Scientist: The target is a MerR family transcriptional regulator from Bdellovibrionales, and the site spans several helices, nearby loops and a little strand. The binder is a nanobody, numbered sequentially rather than by an antibody scheme.

Target: MSMGKVKETMSIGTLSKQTGIGIETIRFYERLGLVVPIGRKSSGYRIFDDGSLKALGFIKHAKELGFSLNEIQELLSLKADKKSKCQNVQVKAATQLESVNEKIKNLERIKTTLTTLIQQCKQRKTNSECPILDALEYEEKL

Starting nanobody: DVQLQESGGGLVQAGGSLRLSCAASGSISGMITVGWWRQAPGKEREFVARIFLGDNTRLADSVKGRFTISIDSAENTLALQMNRLKPEDTAVYYCFAARGRYYWGQGTQVTVSS

Predicted structure:
Amino acid sequence: MSMGKVKETMSIGTLSKQTGIGIETIRFYERLGLVVPIGRKSSGYRIFDDGSLKALGFIKHAKELGFSLNEIQELLSLKADKKSKCQNVQVKAATQLESVNEKIKNLERIKTTLTTLIQQCKQRKTNSECPILDALEYEEKL
Amino acid sequence: DVQLQESGGGLVQAGGSLRLSCAASGSISGMITVGWWRQAPGKEREFVARIFLGDNTRLADSVKGRFTISIDSAENTLALQMNRLKPEDTAVYYCFAARGRYYWGQGTQVTVSS
């Protein structure tokens, strides 16, 4: 009874709705060969399949992790090459982790600065110098 | 850049078989998508078959059950096995590969006589 794996075809509009990725962005990915149509309807509309949906999902998740489009293409290439070792992917992920750690350090510095400025403001009466506004005006106070 | 070169085209009687091959100057197994399109005289290029991410295969409905697409990693080639050929399969067949852009072969003529 199971007809199983009949893969539905879909328009670019359906692809956009299911992935949350804008149509123009999907067209851009198509021009890069990341999303390849599998034909056209008689009306001229391009037809896509579940492979396109999986590709768009992969791209979306990788962008959320901070990978650039070029890095995403490298990751997809590694996935496509069945002889590729997970170690090659690990190297790219480790590089991205390093970038994320630097962002965390920067965010922690910002948090410390804001905490200090807020505390300085609490120690002062109103109607005088505002340490927060003063720090925003002068670069070296940050 | 990747250079693609098709071979294996020719004249064949209806019901016959041909095997097209596409040689690549770069690694074909590292491409995100590889496949075949064809163009009959006076018609737009139409999809024939592709392999996505090395293992997700799709064939056009018009060739399902007759054509098979495969990658030979050792030879660094993409193949299209065409069986039970029909006159409507007559076209120039183009190999393509995609990663960041499309790479196209020059095409090979397949002519199916009745």

Colleague: The structures and the effects on binding are all computed estimates, untested by experiment.

Scientist: In the binder's CDR1, the Gly30 backbone hydrogen-bonds to target Ser77, and in CDR2, Asp55 forms a salt bridge with target Lys82. Does G30S with D55G hurt binding?

Colleague: Yes, predicted binding suffers badly, and no reliable pose emerges. Serine may crowd a close backbone approach, while glycine removes the bridging charge. The starting design remains the current lead.

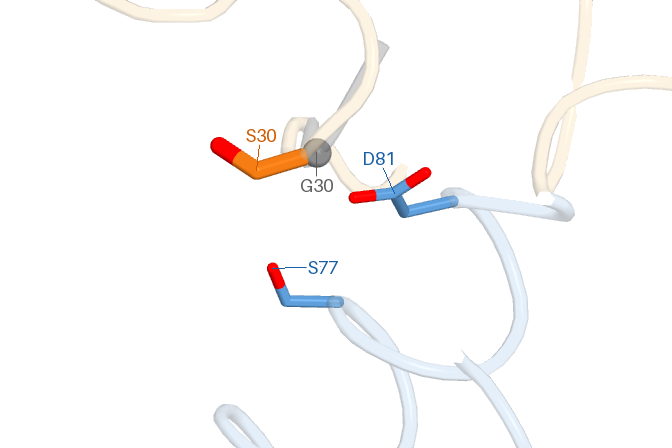
G30S near target Ser77 and Asp81, with the old side chain gray, the new one orange and target residues blue. Here and below, any dashes link polar atoms that lie close in one sampled model; a bond that most other predictions lack is treated as absent in the text.

Scientist: Binder Thr33 rests against target Val36, and Gly54 grazes target Ala80 and Lys82. Tell me if T33Y with G54V compromises binding.

Colleague: It does, severely, in the prediction. The binder has no dependable placement, so I can only infer that the added bulk fits poorly. Neither substitution is kept.

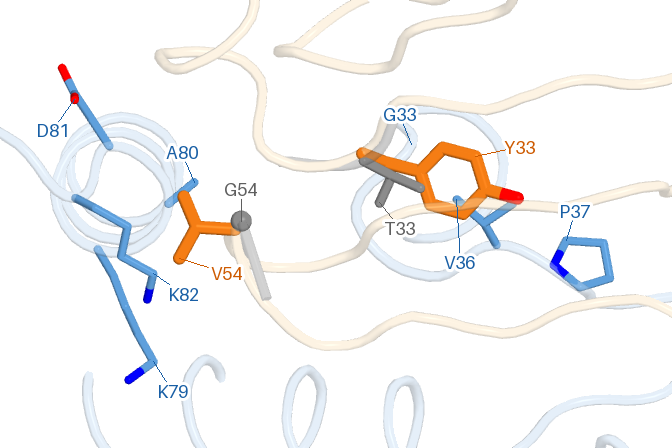
T33Y and G54V laid onto the earlier pose, near target Val36, Ala80 and Lys82.

Scientist: Binder Leu53 lies against target Leu76, Lys79 and Ala80, with a backbone hydrogen bond to Lys82. Thr57 just reaches target Lys7. Would binding be better or worse after L53F and T57D?

Colleague: Worse, the prediction says, so the current lead stands. The pose is too uncertain to show whether the ring or the new charge is responsible.

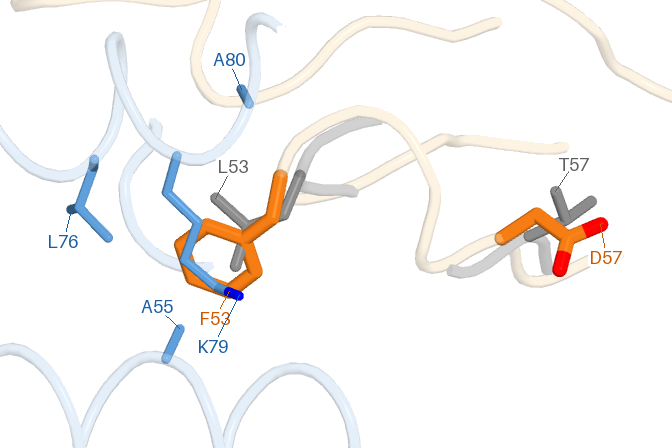
L53F and T57D, with target Ala55, Leu76, Lys79 and Ala80.

Scientist: Binder Phe52 sits on target Gly51 and Ala55, and Leu53 has the contacts just described. I only have budget for variants that improve binding. Does F52Y with L53F qualify?

Colleague: It qualifies; predicted binding goes up, making this the current lead. Tyr52 keeps those contacts, adds target Val35, Val36 and Ser52, and hydrogen-bonds to Ser52 and the Val36 backbone. Phe53 meets target Ala55, Leu76 and Lys79, giving up the bond to Lys82. The hydroxyl plausibly satisfies polar groups beside a hydrophobic patch, though neither substitution appears alone.

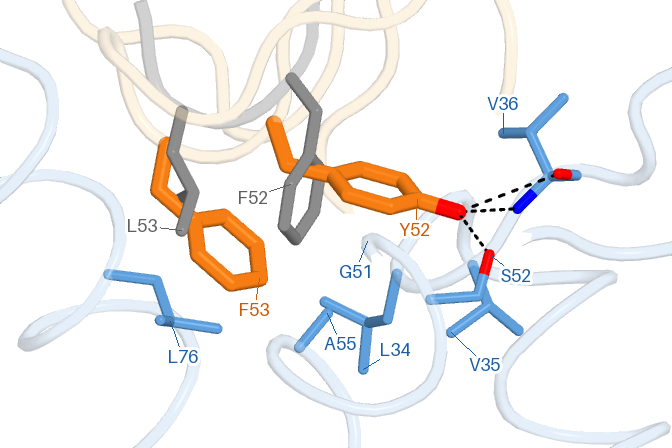
F52Y and L53F, with target Val35, Val36, Ser52, Ala55 and Leu76.

Scientist: In CDR3, Phe96 leans on target Val36, and Arg101 now only brushes target Arg31 and Leu32. Does F96R with R101Q hurt binding?

Colleague: Yes, a large loss is predicted, and both are dropped. No convincing pose forms; trading a ring for a charge beside hydrophobic target Val36 may be costly.

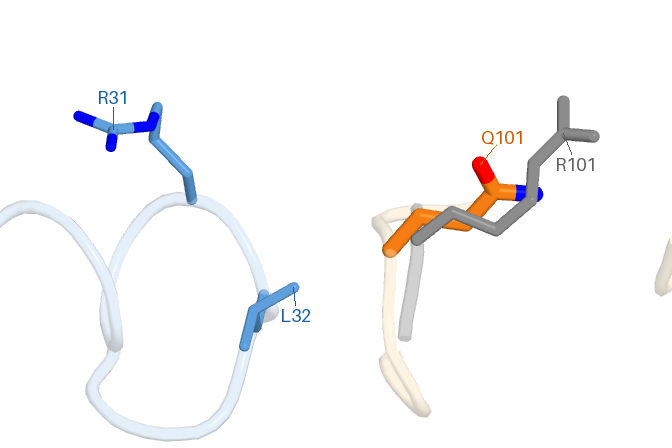
R101Q beside target Arg31 and Leu32.

Scientist: Binder Arg99 hydrogen-bonds to target Ser77. Tyr102 bonds to the target's Glu30 backbone and touches its Arg31, Gly33 and Val36. Tell me if R99Y with Y102Q compromises binding.

Colleague: It doesn't; predicted binding strengthens, and this becomes the current lead. Tyr99 lies along target Gln73 and Ser77, while Gln102 contacts target Arg31 and hydrogen-bonds to the Glu30 and Arg31 backbones. Binder Trp37 and Arg50 gain contact with target Val36, though Gly100 loses its backbone bond to target Leu32. The ring may cover the helix better, while the amide may suit exposed backbone.

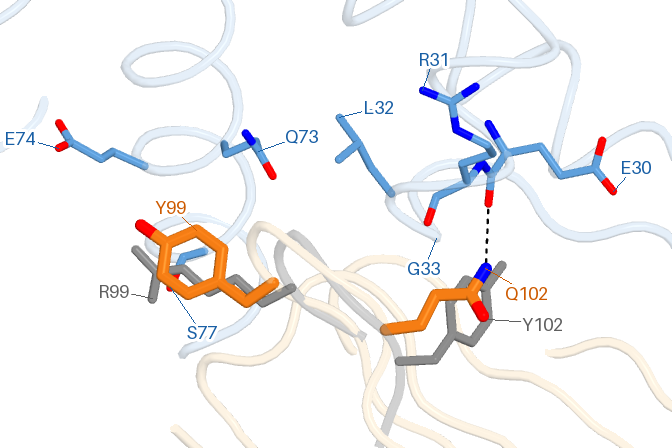
Y102Q and R99Y, with target Glu30, Arg31, Gln73 and Ser77.

Scientist: With Tyr99 against target Gln73 and Ser77, and Arg101 skimming target Leu32, would binding be better or worse after Y99V and R101A?

Colleague: Much worse, by the prediction, so neither carries forward. The pose is unresolved. Valine may be too short to replace the ring, and Arg101 may matter more than its slight contact suggests.

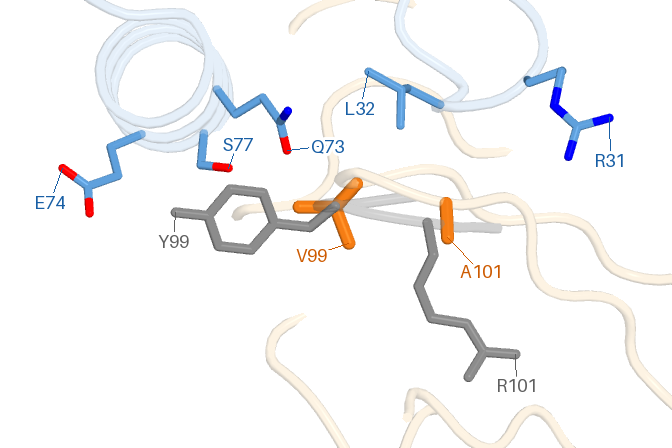
Y99V and R101A, with target Arg31, Leu32, Gln73 and Ser77.

Scientist: Binder Thr33 now hydrogen-bonds to the target's Gly33 backbone, and Asp55 lightly touches target Lys79. Does T33H with D55W earn a place in my budget?

Colleague: It doesn't; predicted binding falls steeply, without a trustworthy pose. Both variants with a ring at binder position 33 fare poorly, suggesting limited room, although each carries another substitution.

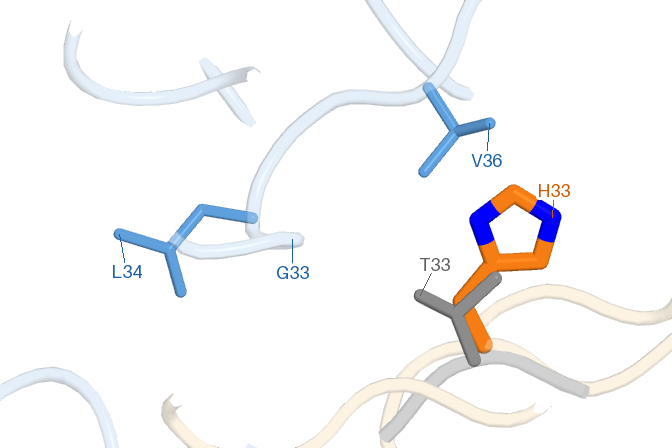
T33H near target Gly33, Leu34 and Val36.

Scientist: Binder Gly54 grazes target Ala80, and Arg58 lies against target Ile38 and Asp49. Does G54D with R58A hurt binding?

Colleague: No, it is predicted to help, and both join the current lead. Asp54 only brushes target Lys79, and Ala58 hardly reaches target Ile38 and Asp49, so their own contacts explain little. However, binder Phe53 gains contact with target Phe58 and Ala80. Perhaps CDR2 settles more snugly, or its more negative charge suits the target's nearby lysines.

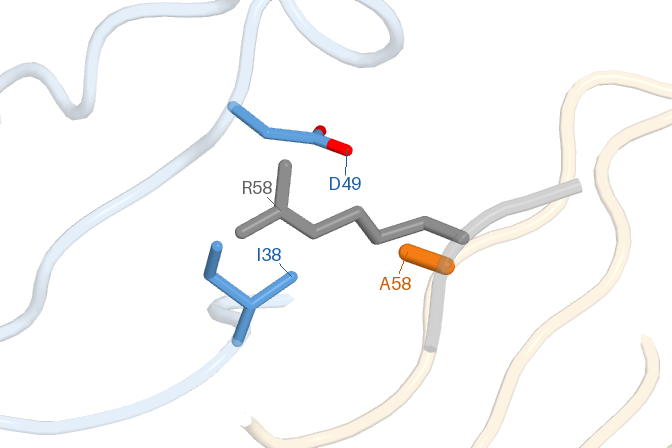
R58A beside target Ile38 and Asp49.

Scientist: Binder Asn56 skims target Asp49 and Gly51, and the Gly100 backbone hydrogen-bonds to target Gln73. Tell me if N56Y with G100F compromises binding.

Colleague: Yes, modelled binding is heavily compromised, so both are discarded. No clear pose emerges. Glycine may allow a close approach or a turn that phenylalanine cannot, though the tyrosine could also interfere.

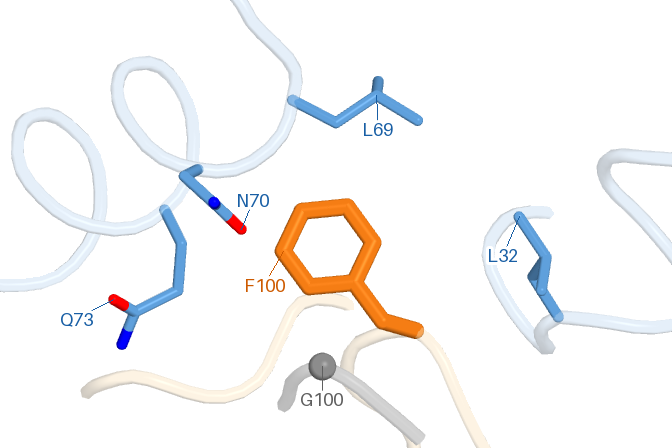
G100F among target Leu32, Leu69, Asn70 and Gln73.

Scientist: Binder Arg50 touches target Val36 and forms a salt bridge with Asp49, while Asp55 again pairs with target Lys82. Better or worse after R50S and D55E?

Colleague: Far worse, as predicted binding goes, leaving the current lead unchanged. The placement is uncertain, but serine cannot supply arginine's charge or reach, which seems a greater disruption than lengthening an acid.

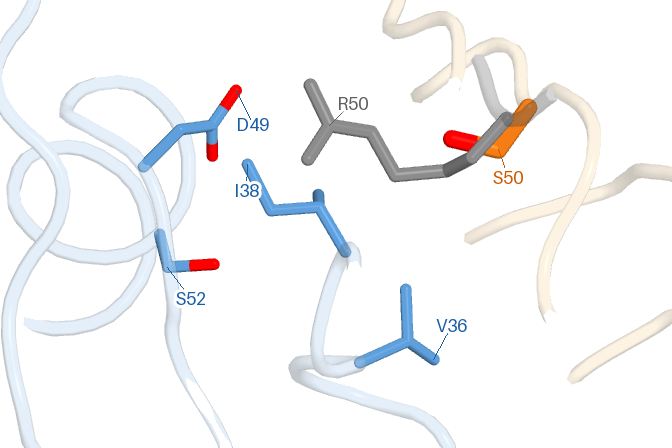
R50S laid onto the earlier pose, with target Val36, Ile38, Asp49 and Ser52.

Scientist: Binder Met31 just reaches target Ala80, and Arg50 spans target Val36 and Asp49. Does M31W with R50Y qualify for the budget?

Colleague: It doesn't; expected binding drops sharply. Trp31 still only grazes target Ala80, and Tyr50 contacts target Val36 and Ile38 without a salt bridge. Binder Ser29 loses its backbone bond to target Asp81, while Trp37 and Tyr52 lose target Val36 and Val35, respectively. Both replacements of Arg50 remove its charge, suggesting that packing alone is insufficient there.

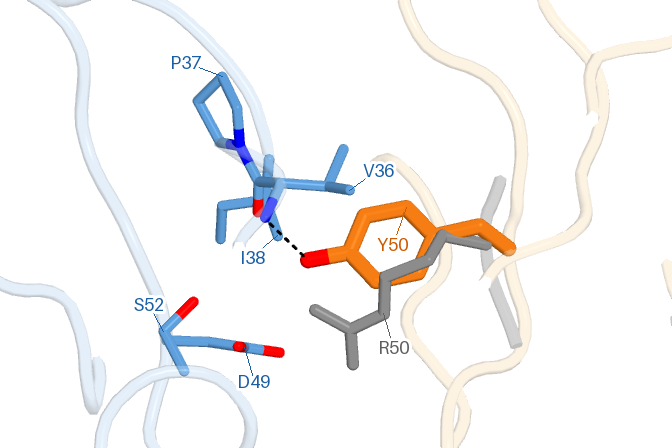
R50Y with target Val36, Ile38 and Asp49.

Scientist: The binder's Gly30 backbone still bonds to target Ser77, and Ala98 sits on target Gly33. Does G30S with A98I hurt binding?

Colleague: Yes, greatly, in the prediction, and neither is kept. There is no reliable pose. Both G30S variants do badly, which casts suspicion on serine, but isoleucine could also crowd the target's loop.

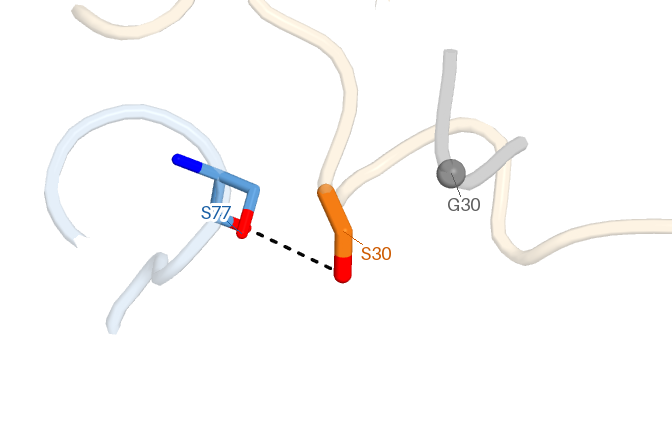
G30S beside target Ser77.

Scientist: Binder Ala58 is marginally in touch with target Ile38 and Asp49, and Phe96 rests on target Val36. Tell me if A58S with F96Y compromises binding.

Colleague: Yes, predicted binding is much weaker, so the current lead stays. Ser58 gains a hydrogen bond to target Asp49 and Tyr96 still meets target Val36, but binder Tyr52 loses its packing against target Val36 and Ala55. The new bond apparently cannot repay that disturbance.

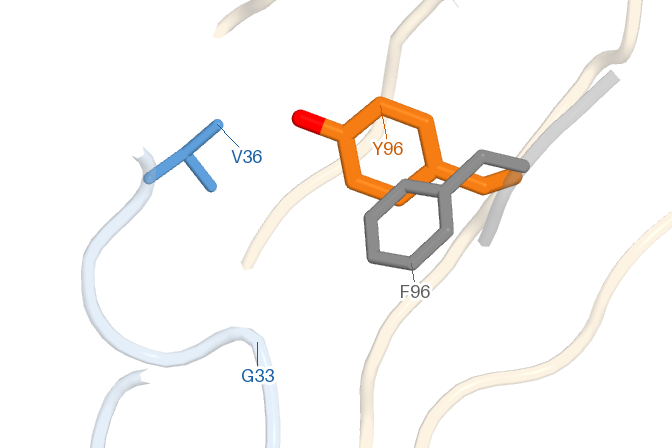
F96Y near target Gly33 and Val36.

Scientist: Binder Tyr52 nestles among target Val35, Val36, Gly51, Ser52 and Ala55 with its hydrogen bonds, while Asn56 brushes target Asp49 and Gly51. Would binding be better or worse after Y52L and N56D?

Colleague: Much worse, as modelled, and both are set aside. Leu52 retains only target Gly51, and binder Arg50 and Phe53 lose target Val36 and Phe58, respectively. Asp56 forms a salt bridge with target Lys54, but losing the ring and hydroxyl probably outweighs it.

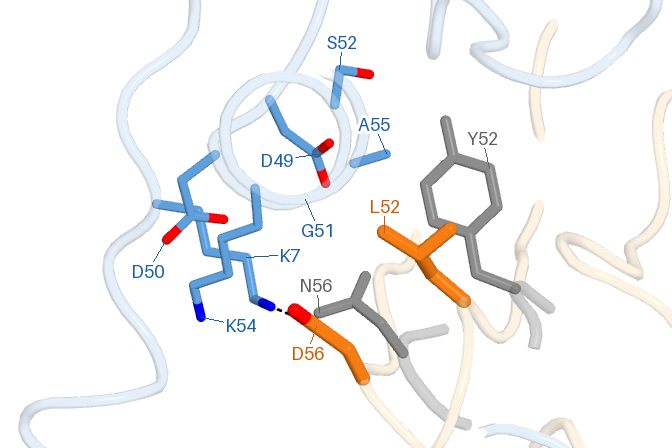
Y52L and N56D, with target Gly51, Ser52, Lys54 and Ala55.

Scientist: Binder Ser29 shares a backbone hydrogen bond with target Asp81, and Thr33 bonds to the target's Gly33 backbone. Does S29R with T33I qualify as an improvement?

Colleague: It doesn't; computed binding goes far down. Arg29 contacts target Ala80 and Ile33 meets target Leu34 and Val36, but both hydrogen bonds vanish. Binder Gly30 also loses its bond to target Ser77, and Ile32 leaves target Gln73 and Leu76. New contacts elsewhere, including Tyr99 with target Asn70, seem unable to offset a loosened CDR1.

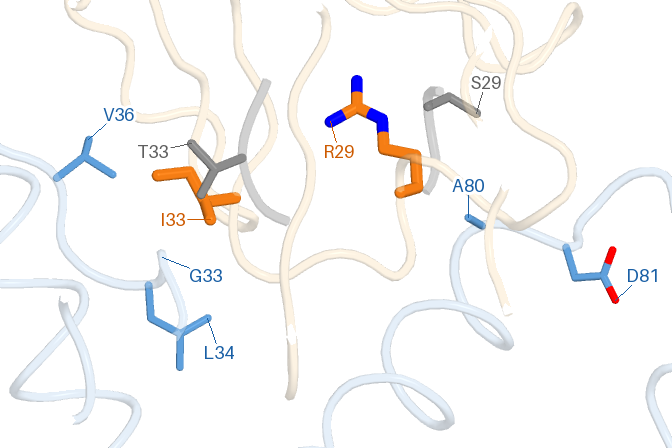
T33I and S29R, with target Gly33, Leu34, Val36, Ala80 and Asp81.

Scientist: Which design is best overall?

Colleague: The one carrying F52Y, L53F, G54D, R58A, R99Y and Y102Q, which is predicted to bind far better than the start.

Final nanobody: DVQLQESGGGLVQAGGSLRLSCAASGSISGMITVGWWRQAPGKEREFVARIYFDDNTALADSVKGRFTISIDSAENTLALQMNRLKPEDTAVYYCFAAYGRQYWGQGTQVTVSS

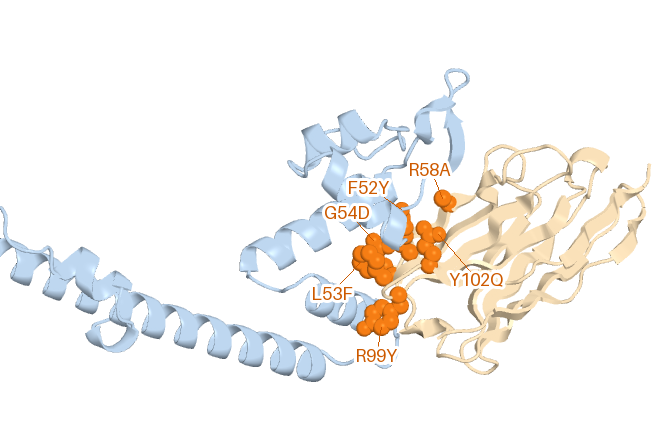
The whole final complex, with the target pale blue, the binder pale orange and side chains that differ from the start as orange spheres.

Scientist: So what does this target want from a binder?

Colleague: The predictions favor aromatic packing with well-placed polar groups. Binder position 52 suits tyrosine, whose ring and hydroxyl engage target Val36 and Ser52, and position 53 suits phenylalanine against target Ala55, Phe58 and Leu76. Binder Trp37 and Phe96 also cover target Val36, and Phe47 covers target Ile38. In CDR3, Tyr99 fits along target Gln73 and Ser77, and Gln102 bonds to the target's Glu30 and Arg31 backbones.

They also favor keeping the salt bridges from binder Arg50 to target Asp49 and from binder Asp55 to target Lys82, along with CDR1's hydrogen bonds. Since substitutions come in pairs, individual preferences remain inferences. Still, the pattern argues against enlarging binder Gly30, Thr33, Ala98 or Gly100, making Phe96 more polar, or gaining a peripheral bond at the cost of the packing around Tyr52.